The starting design was a 77-residue minibinder that lay with two helices against its target, the ascorbate-specific PTS system EIIA component. All structures and changes in binding described here were computed, and none was confirmed by measurement.

Target sequence: MGLKQSLIENNSIKLQAQASNWRDAIKIGTDMLIASGAIEPCYHDAIISSVEELGPYICIAPNLALPHARPENGVNRTAFALVTLETPIYFEGEDEPVDVLITLAGSSSDEHMEGLMEVTQVLDDEESDTGVDLDKLRRCRSLSDVFNVIDDALAMTA

Starting design: MTEEEKEEVRREVERIKRKAEEAPSPLAKRAYLQAGLWVHHEVRKGAETDPDDREFFEDLADEAEDLIEELEEELRQ

In silico complex, binder last:
């Protein structure tokens, strides 16, 4: 299941959200996927536990986090959630705050990796200093803004 | 762990390694570094908590560590 299709089916987009800390920020995305039935609450717990134990391994670029855990930690079907924050939050020990979070729940290792690659295709920007273009997501104010960003990014790689 | 479960974990590590070698951009490489760090953490936990399978977990932890070091080197450039 592709990124756009999943966001539609799970109703899992929340733009300009408010969170006081990194735990609340992750919860915004996982709550939407729990509500749609894509993941169980234990998947959320697994993500939180991994960040607490490993540190913020999910912070893969400045301002960007990809919350995820393993398929056996409670994924019922492959799904994504997109959250942008009105005010960025900090993970413990990180110098850069996060204001874009994309939750990835893969029902298998293959689906997890395919989802990860699709996210990188949408965000990749070799011409920027950080390697990513997050402003196009930050500017989104509607669901169709998000879908246009995804469609445009994937059409350029096709 | 069953032999089937062990084989699936081995395939996961090999998939990450192959995908990381083929990754077209720094963001993709950082994403696979994230996956490698997570795998390394889980297999180290397995080695500590499941002594019947400790050698299996230790071998995978070594592979994950090699992958992590390789990706960190590439990203410094």

The binder's second helix supplied most of the interface, running from Leu27, among the target's Ile60, Leu123 and Val132, to Trp38 and His41, near the target's Tyr57 and Leu54. From the first helix, Glu12 and Arg15 formed salt bridges with the target's Arg70 and Asp110, respectively.

## Candidate 1: Gln34Lys

The binder's Gln34, in the second helix, hydrogen-bonded to the backbone of the target's Tyr57 and touched its Ile60 and His68. With Gln34Lys, the binder was predicted to grip better, and this became the best design so far. The lysine stayed against Ile60 and bonded to the backbone of the target's Cys59, while the binder's Glu12 lost its salt bridge. A charged donor may have suited the backbone carbonyls of this target loop.

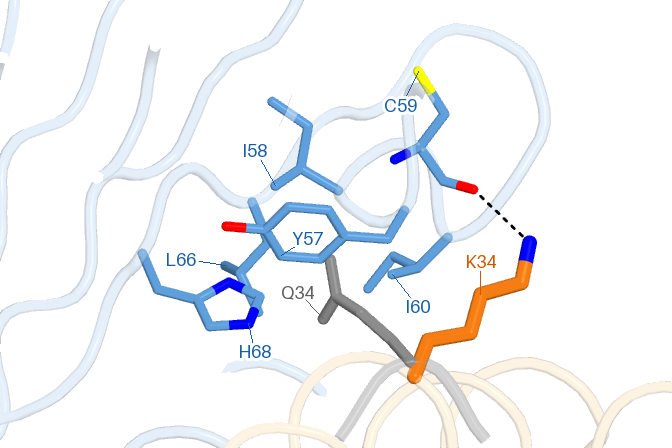
Gln34Lys, with the old side chain gray, the new one orange, and target residues including Tyr57, Cys59 and Ile60 blue. Only one of the repeated predictions is pictured each time, with dashes for its possible hydrogen bonds; only those that persist from model to model count as bonds in the text.

## Candidate 2: Arg30Val

One turn earlier, the binder's Arg30 lay against the target's Ile60. Arg30Val brought a large loss of predicted affinity. The complex could not be modelled reliably, but a short, branched valine may have lacked the reach of arginine, and it is also less suited to a helix.

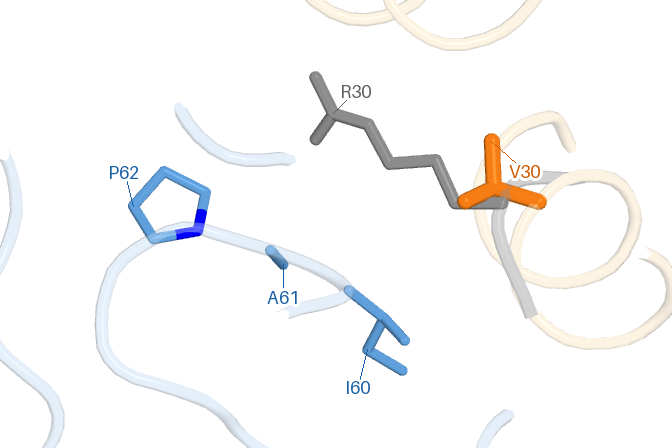
Arg30Val beside the target's Ile60, Ala61 and Pro62.

## Candidate 3: His41Asp

Late in the second helix, the binder's His41 rested on the target's Leu54. For His41Asp, predicted binding was lower. No dependable placement emerged, so repulsion from the target's nearby Glu53 remained only a plausible cause.

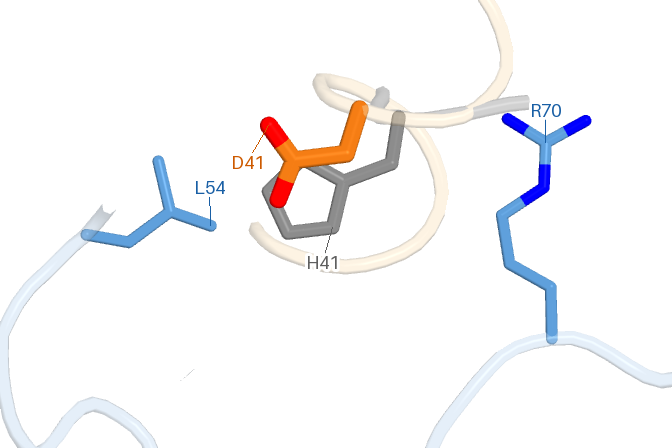
His41Asp, overlaid on the earlier design's pose, with the target's Leu54 and Arg70.

## Candidate 4: Arg30Val and His41Met

The binder's Arg30 and His41 touched the target's Ile60 and Leu54, respectively. When they were replaced together by valine and methionine, predicted affinity fell. The binding geometry was uncertain. The loss was milder than with Arg30Val alone, but methionine was never tried by itself.

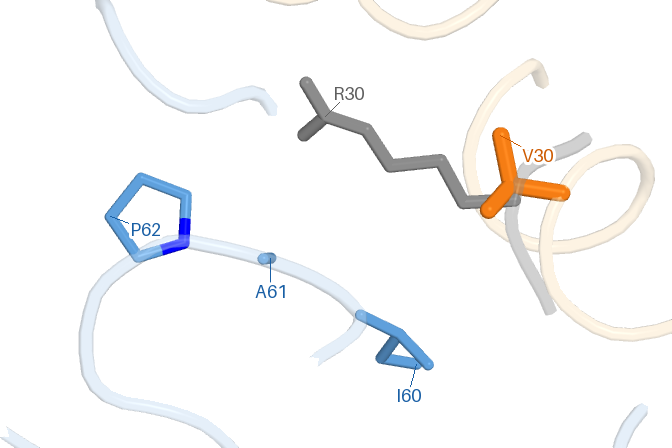
Arg30Val, one of the paired replacements, near the target's Ile60, Ala61 and Pro62.

## Candidate 5: Val43Ala

Val43, in the binder's second helix, had no lasting contact with the target. With Val43Ala, the binder was expected to grip worse. Its position on the target was unresolved, and contacts did not explain the result.

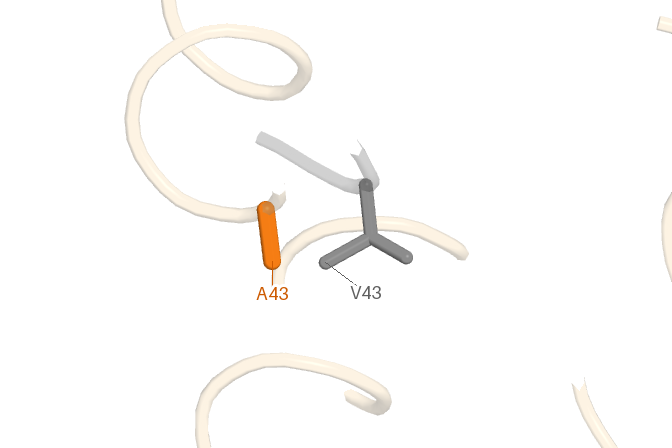
Val43Ala, with no target residue near enough to be drawn.

## Candidate 6: Glu42Lys

The binder's Glu42 leaned on the target's Arg70, close to the like charge of its Glu72. Glu42Lys gave a large loss of predicted affinity. There was no trustworthy model of the new contacts, but placing a positive charge beside Arg70 may have cost more than any attraction to Glu72 could repay.

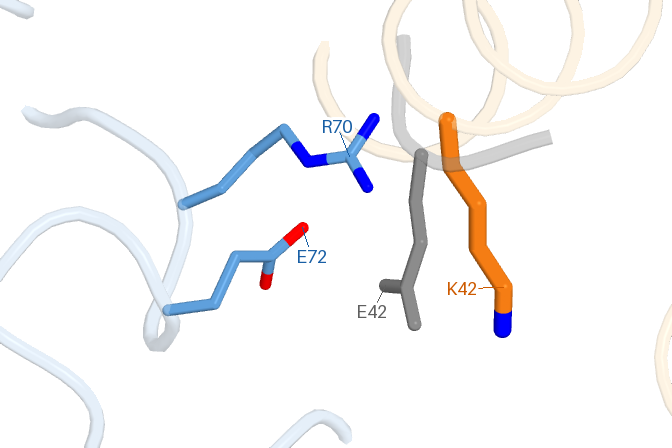
Glu42Lys, overlaid on the earlier design's pose, with the target's Arg70 and Glu72.

## Candidate 7: Gly36Gln

Gly36, midway along the binder's second helix, made no persistent target contact. For Gly36Gln, computed binding was lower. The candidate could not be placed with confidence, and a lack of room for the added side chain was only a conjecture.

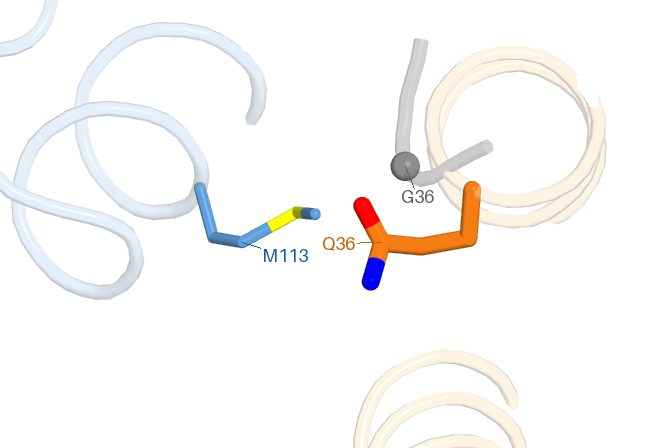
Gly36Gln near the target's Met113.

## Candidate 8: Arg15Leu and Ile16Leu

In the binder's first helix, Arg15 paired with the target's Asp110, and Ile16 touched the target's Met113. With both changed to leucine, predicted affinity rose, and the pair joined Lys34 in the best design so far.

Leu15 spread over the target's Ser109, Asp110 and Met113, while Leu16 stayed on Met113. Elsewhere in the binder, Glu12 regained its salt bridge, Pro24 met the target's Met117 and Tyr32 bonded to the Met113 backbone, though Glu42 left the target's Arg70. Better nonpolar cover of Met113 probably helped, but this candidate could not separate the two replacements.

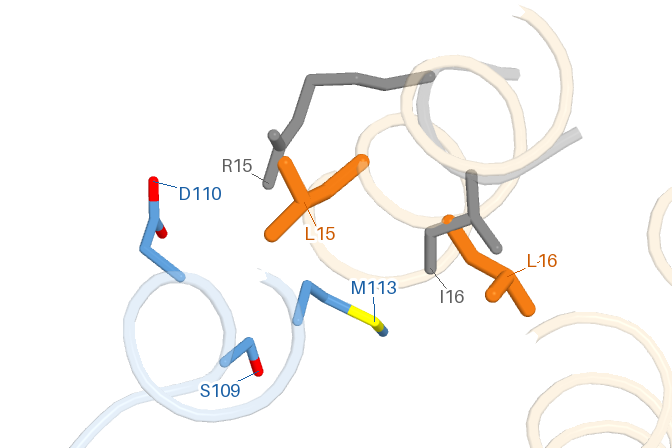
Arg15Leu and Ile16Leu with the target's Ser109, Asp110 and Met113.

## Candidate 9: Trp38Leu

The binder's Trp38 hydrogen-bonded to the target's Ser50 and lay against its Leu54, Tyr57 and Arg70. Trp38Leu produced a large gain in predicted affinity and was carried forward. Leucine gave up the hydrogen bond and settled against the target's Tyr57, Ala69 and Arg70, and the binder's Glu42 returned to Arg70. The smaller nonpolar side chain may have let the helix seat more comfortably.

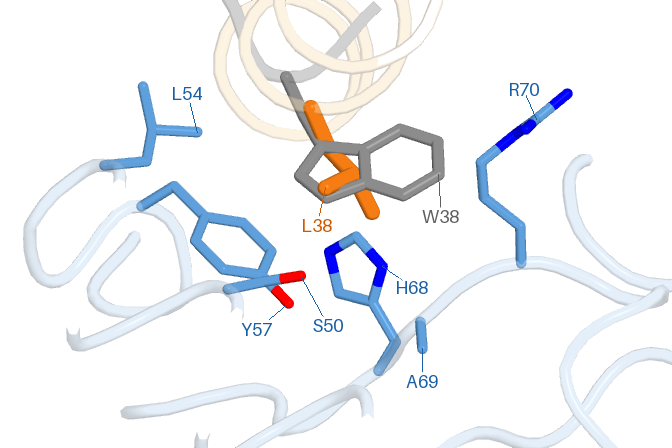
Trp38Leu among the target's Ser50, Leu54, Tyr57, Ala69 and Arg70.

## Candidate 10: Lys19Ile and Lys45His

The binder's Lys19, in the first helix, touched the target's Met113, and Lys45, in the second, formed a salt bridge with the target's Glu53. With Lys19Ile and Lys45His, the modelled grip was far worse. Ile19 still reached Met113, whereas His45 had no stable partner. The broken salt bridge was a likely contributor, although neither replacement was isolated.

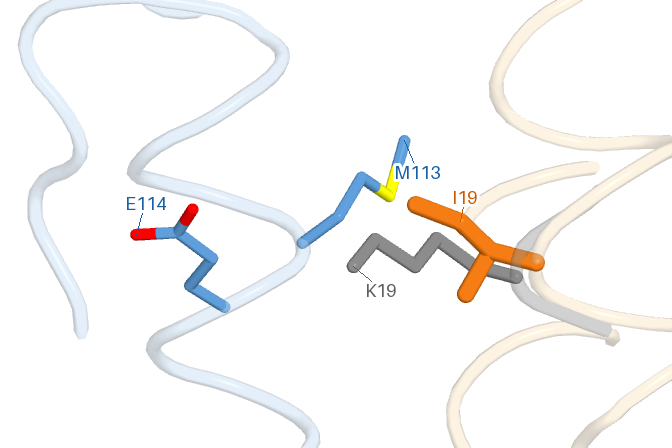
Lys19Ile beside the target's Met113 and Glu114.

## Candidate 11: Leu15Arg

The binder's Leu15 covered the target's Ser109, Asp110 and Met113. For Leu15Arg, a return to the starting residue, predicted binding was lower. Arginine kept Met113 and formed a salt bridge with Asp110, but it left Ser109, and the binder's Arg11 lost its own bridge to Asp110. One ion pair had apparently just displaced another, and leucine seemed useful here in its own right.

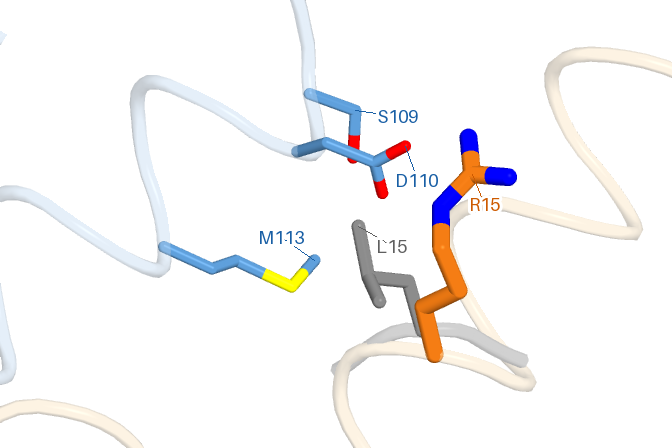
Leu15Arg with the target's Ser109, Asp110 and Met113.

## Candidate 12: Leu27Trp

Near the start of the second helix, the binder's Leu27 nestled among the target's Ile60, Thr120, Leu123, Asp124 and Val132. On its replacement by tryptophan, predicted affinity fell sharply. Trp27 reached the target's Leu64 and hydrogen-bonded to its Asp124 and Gly131 backbone, but left Ile60. The binder's Arg30 also stopped resting on Ile60, and its Pro24 and Tyr32 came off the target's Met117. The bulky ring probably disturbed the surrounding fit.

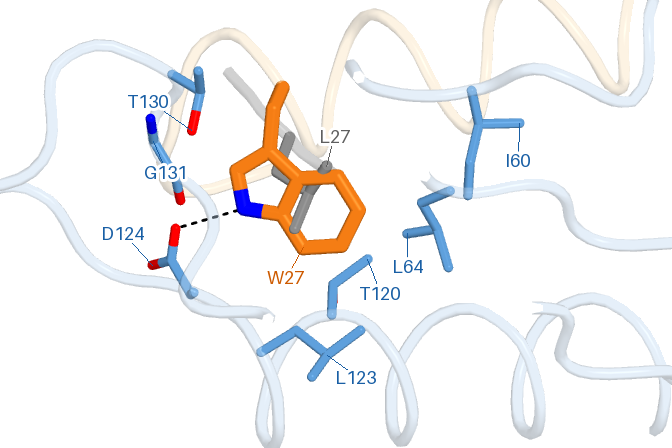
Leu27Trp among the target's Ile60, Leu64, Thr120, Asp124 and Gly131.

## Candidate 13: Leu27Phe

The binder's Leu27, in the same largely nonpolar pocket, was next changed to phenylalanine. With Leu27Phe, the binder was predicted to grip about the same, and leucine was retained. The ring kept leucine's partners and added the target's Ala61 and Leu64, while the binder's Arg30 and Lys34 ceased to lean on the target's Ile60 and Tyr57, respectively. Gains and losses may have cancelled.

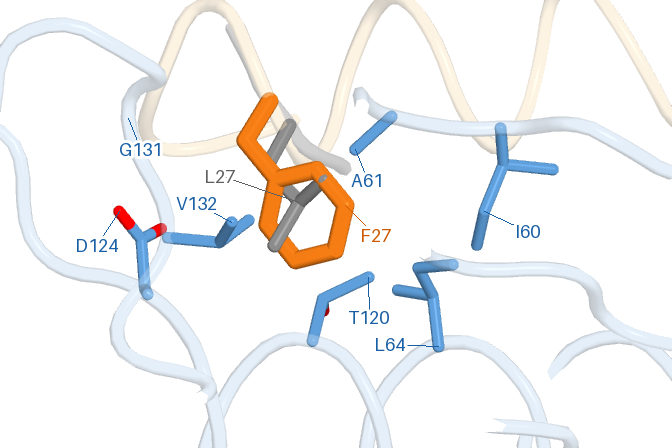
Leu27Phe among the target's Ile60, Ala61, Leu64, Thr120 and Val132.

## Candidate 14: Pro24Asn and Leu38Asp

Pro24, in the binder's loop, touched the target's Met117, and Leu38 sat against the target's Tyr57, Ala69 and Arg70. Pro24Asn with Leu38Asp led to a large loss of predicted affinity. Asn24 held no regular contact, and Asp38 only grazed the target's Leu54 and Arg70. Lost nonpolar contact at either site could have been responsible.

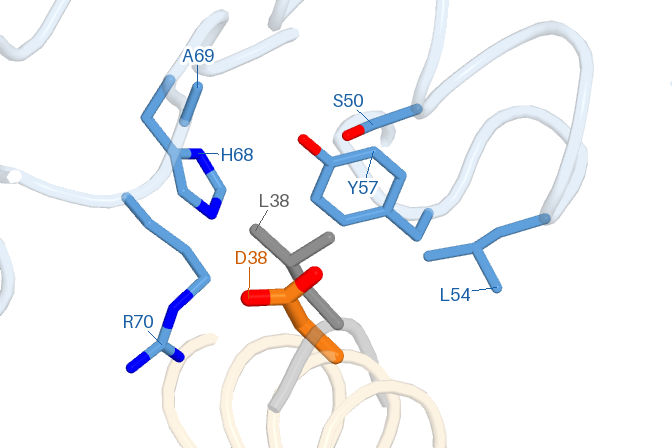
Leu38Asp with the target's Leu54, Tyr57, Ala69 and Arg70.

## Candidate 15: Lys45Asn

The binder's Lys45 was paired with the target's Glu53. For Lys45Asn, computed binding was lower. The shorter, neutral asparagine found no lasting partner, and the binder's Arg30 no longer lay against the target's Ile60. As with histidine earlier, the result suggested that position 45 needed both reach and positive charge.

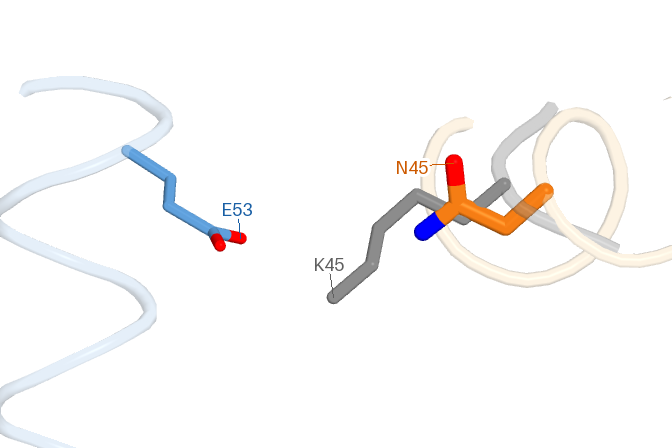
Lys45Asn and the target's Glu53.

## Candidate 16: Leu38Val and Glu42Asn

The binder's Leu38 touched the target's Tyr57, Ala69 and Arg70, while Glu42 lay on Arg70, near the like charge of the target's Glu53. When the binder was modified through Leu38Val and Glu42Asn, its predicted affinity fell. Val38 kept only Tyr57, and Asn42 stayed on Arg70. Valine's shorter reach, the loss of a negative charge beside Arg70, or both may have been the cause.

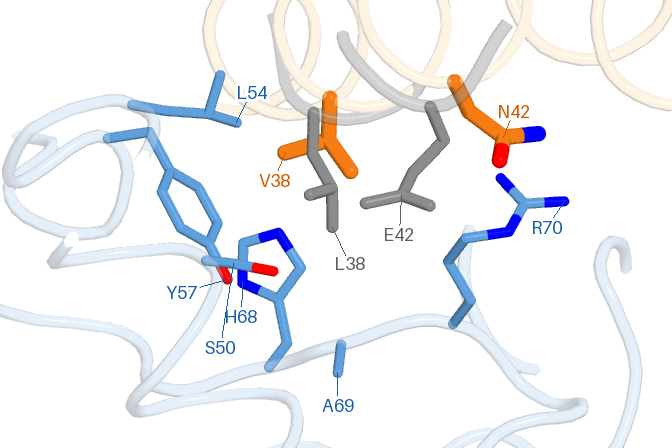
Leu38Val and Glu42Asn with the target's Leu54, Tyr57, Ala69 and Arg70.

## Candidate 17: Arg30Tyr

In the best design so far, the binder's Arg30 both lay against the target's Ile60 and hydrogen-bonded to its backbone. With Arg30Tyr, the binder was predicted to grip far worse. Tyrosine touched Ile60 without that bond, and the binder's Leu27 lost Ile60, although Lys34 bonded again to the target's Cys59 backbone. Like valine, tyrosine probably could not stand in for a long, flexible, charged donor.

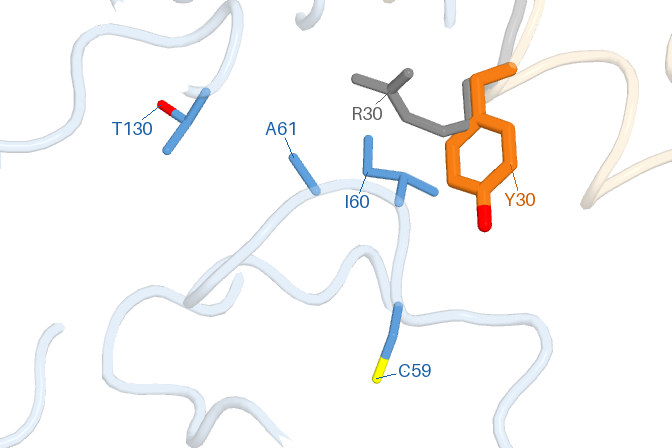
Arg30Tyr with the target's Cys59, Ile60, Ala61 and Thr130.

## The final design

Candidate 9 was the best overall. It carried Arg15Leu, Ile16Leu, Gln34Lys and Trp38Leu, had a confidently modelled interface, and was predicted to bind far better than the starting design.

Final design: MTEEEKEEVRREVELLKRKAEEAPSPLAKRAYLKAGLLVHHEVRKGAETDPDDREFFEDLADEAEDLIEELEEELRQ

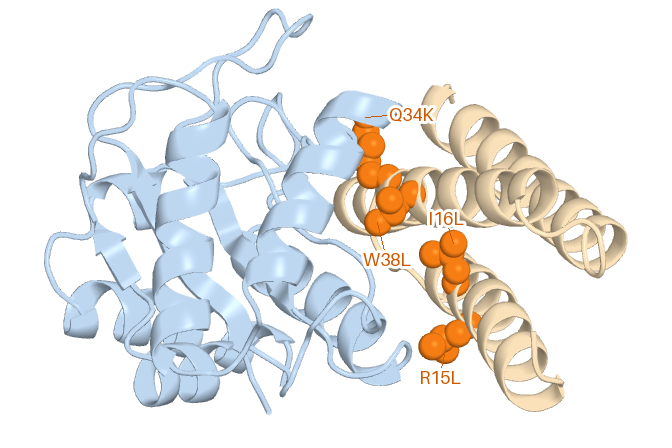
The final complex, with the target pale blue, the binder pale orange, and side chains that differ from the start as orange spheres.

## What the target wanted from a binder

The predictions favored medium-sized nonpolar side chains: leucine at binder position 38 against the target's Tyr57, Ala69 and Arg70, leucines at 15 and 16 over its Met113 (the one at 16 never tested alone), and leucine or phenylalanine at 27 between its Ile60 and Val132. Around these they favored long, positive side chains, with the binder's Arg30 and Lys34 along the target's Ile60 loop and Lys45 opposite the target's Glu53. They also favored keeping the binder's His41 and Glu42 and, for unclear reasons, Gly36 and Val43.

The predictions disfavored tryptophan at binder positions 27 and 38, even though it made hydrogen bonds at both, along with valine or tyrosine at 30, aspartate at 41, lysine at 42 and loss of the charge at 45. Valine and aspartate at 38 also fared poorly, though only in paired replacements. Overall, they favored side chains that fitted their sites while leaving neighboring contacts in place.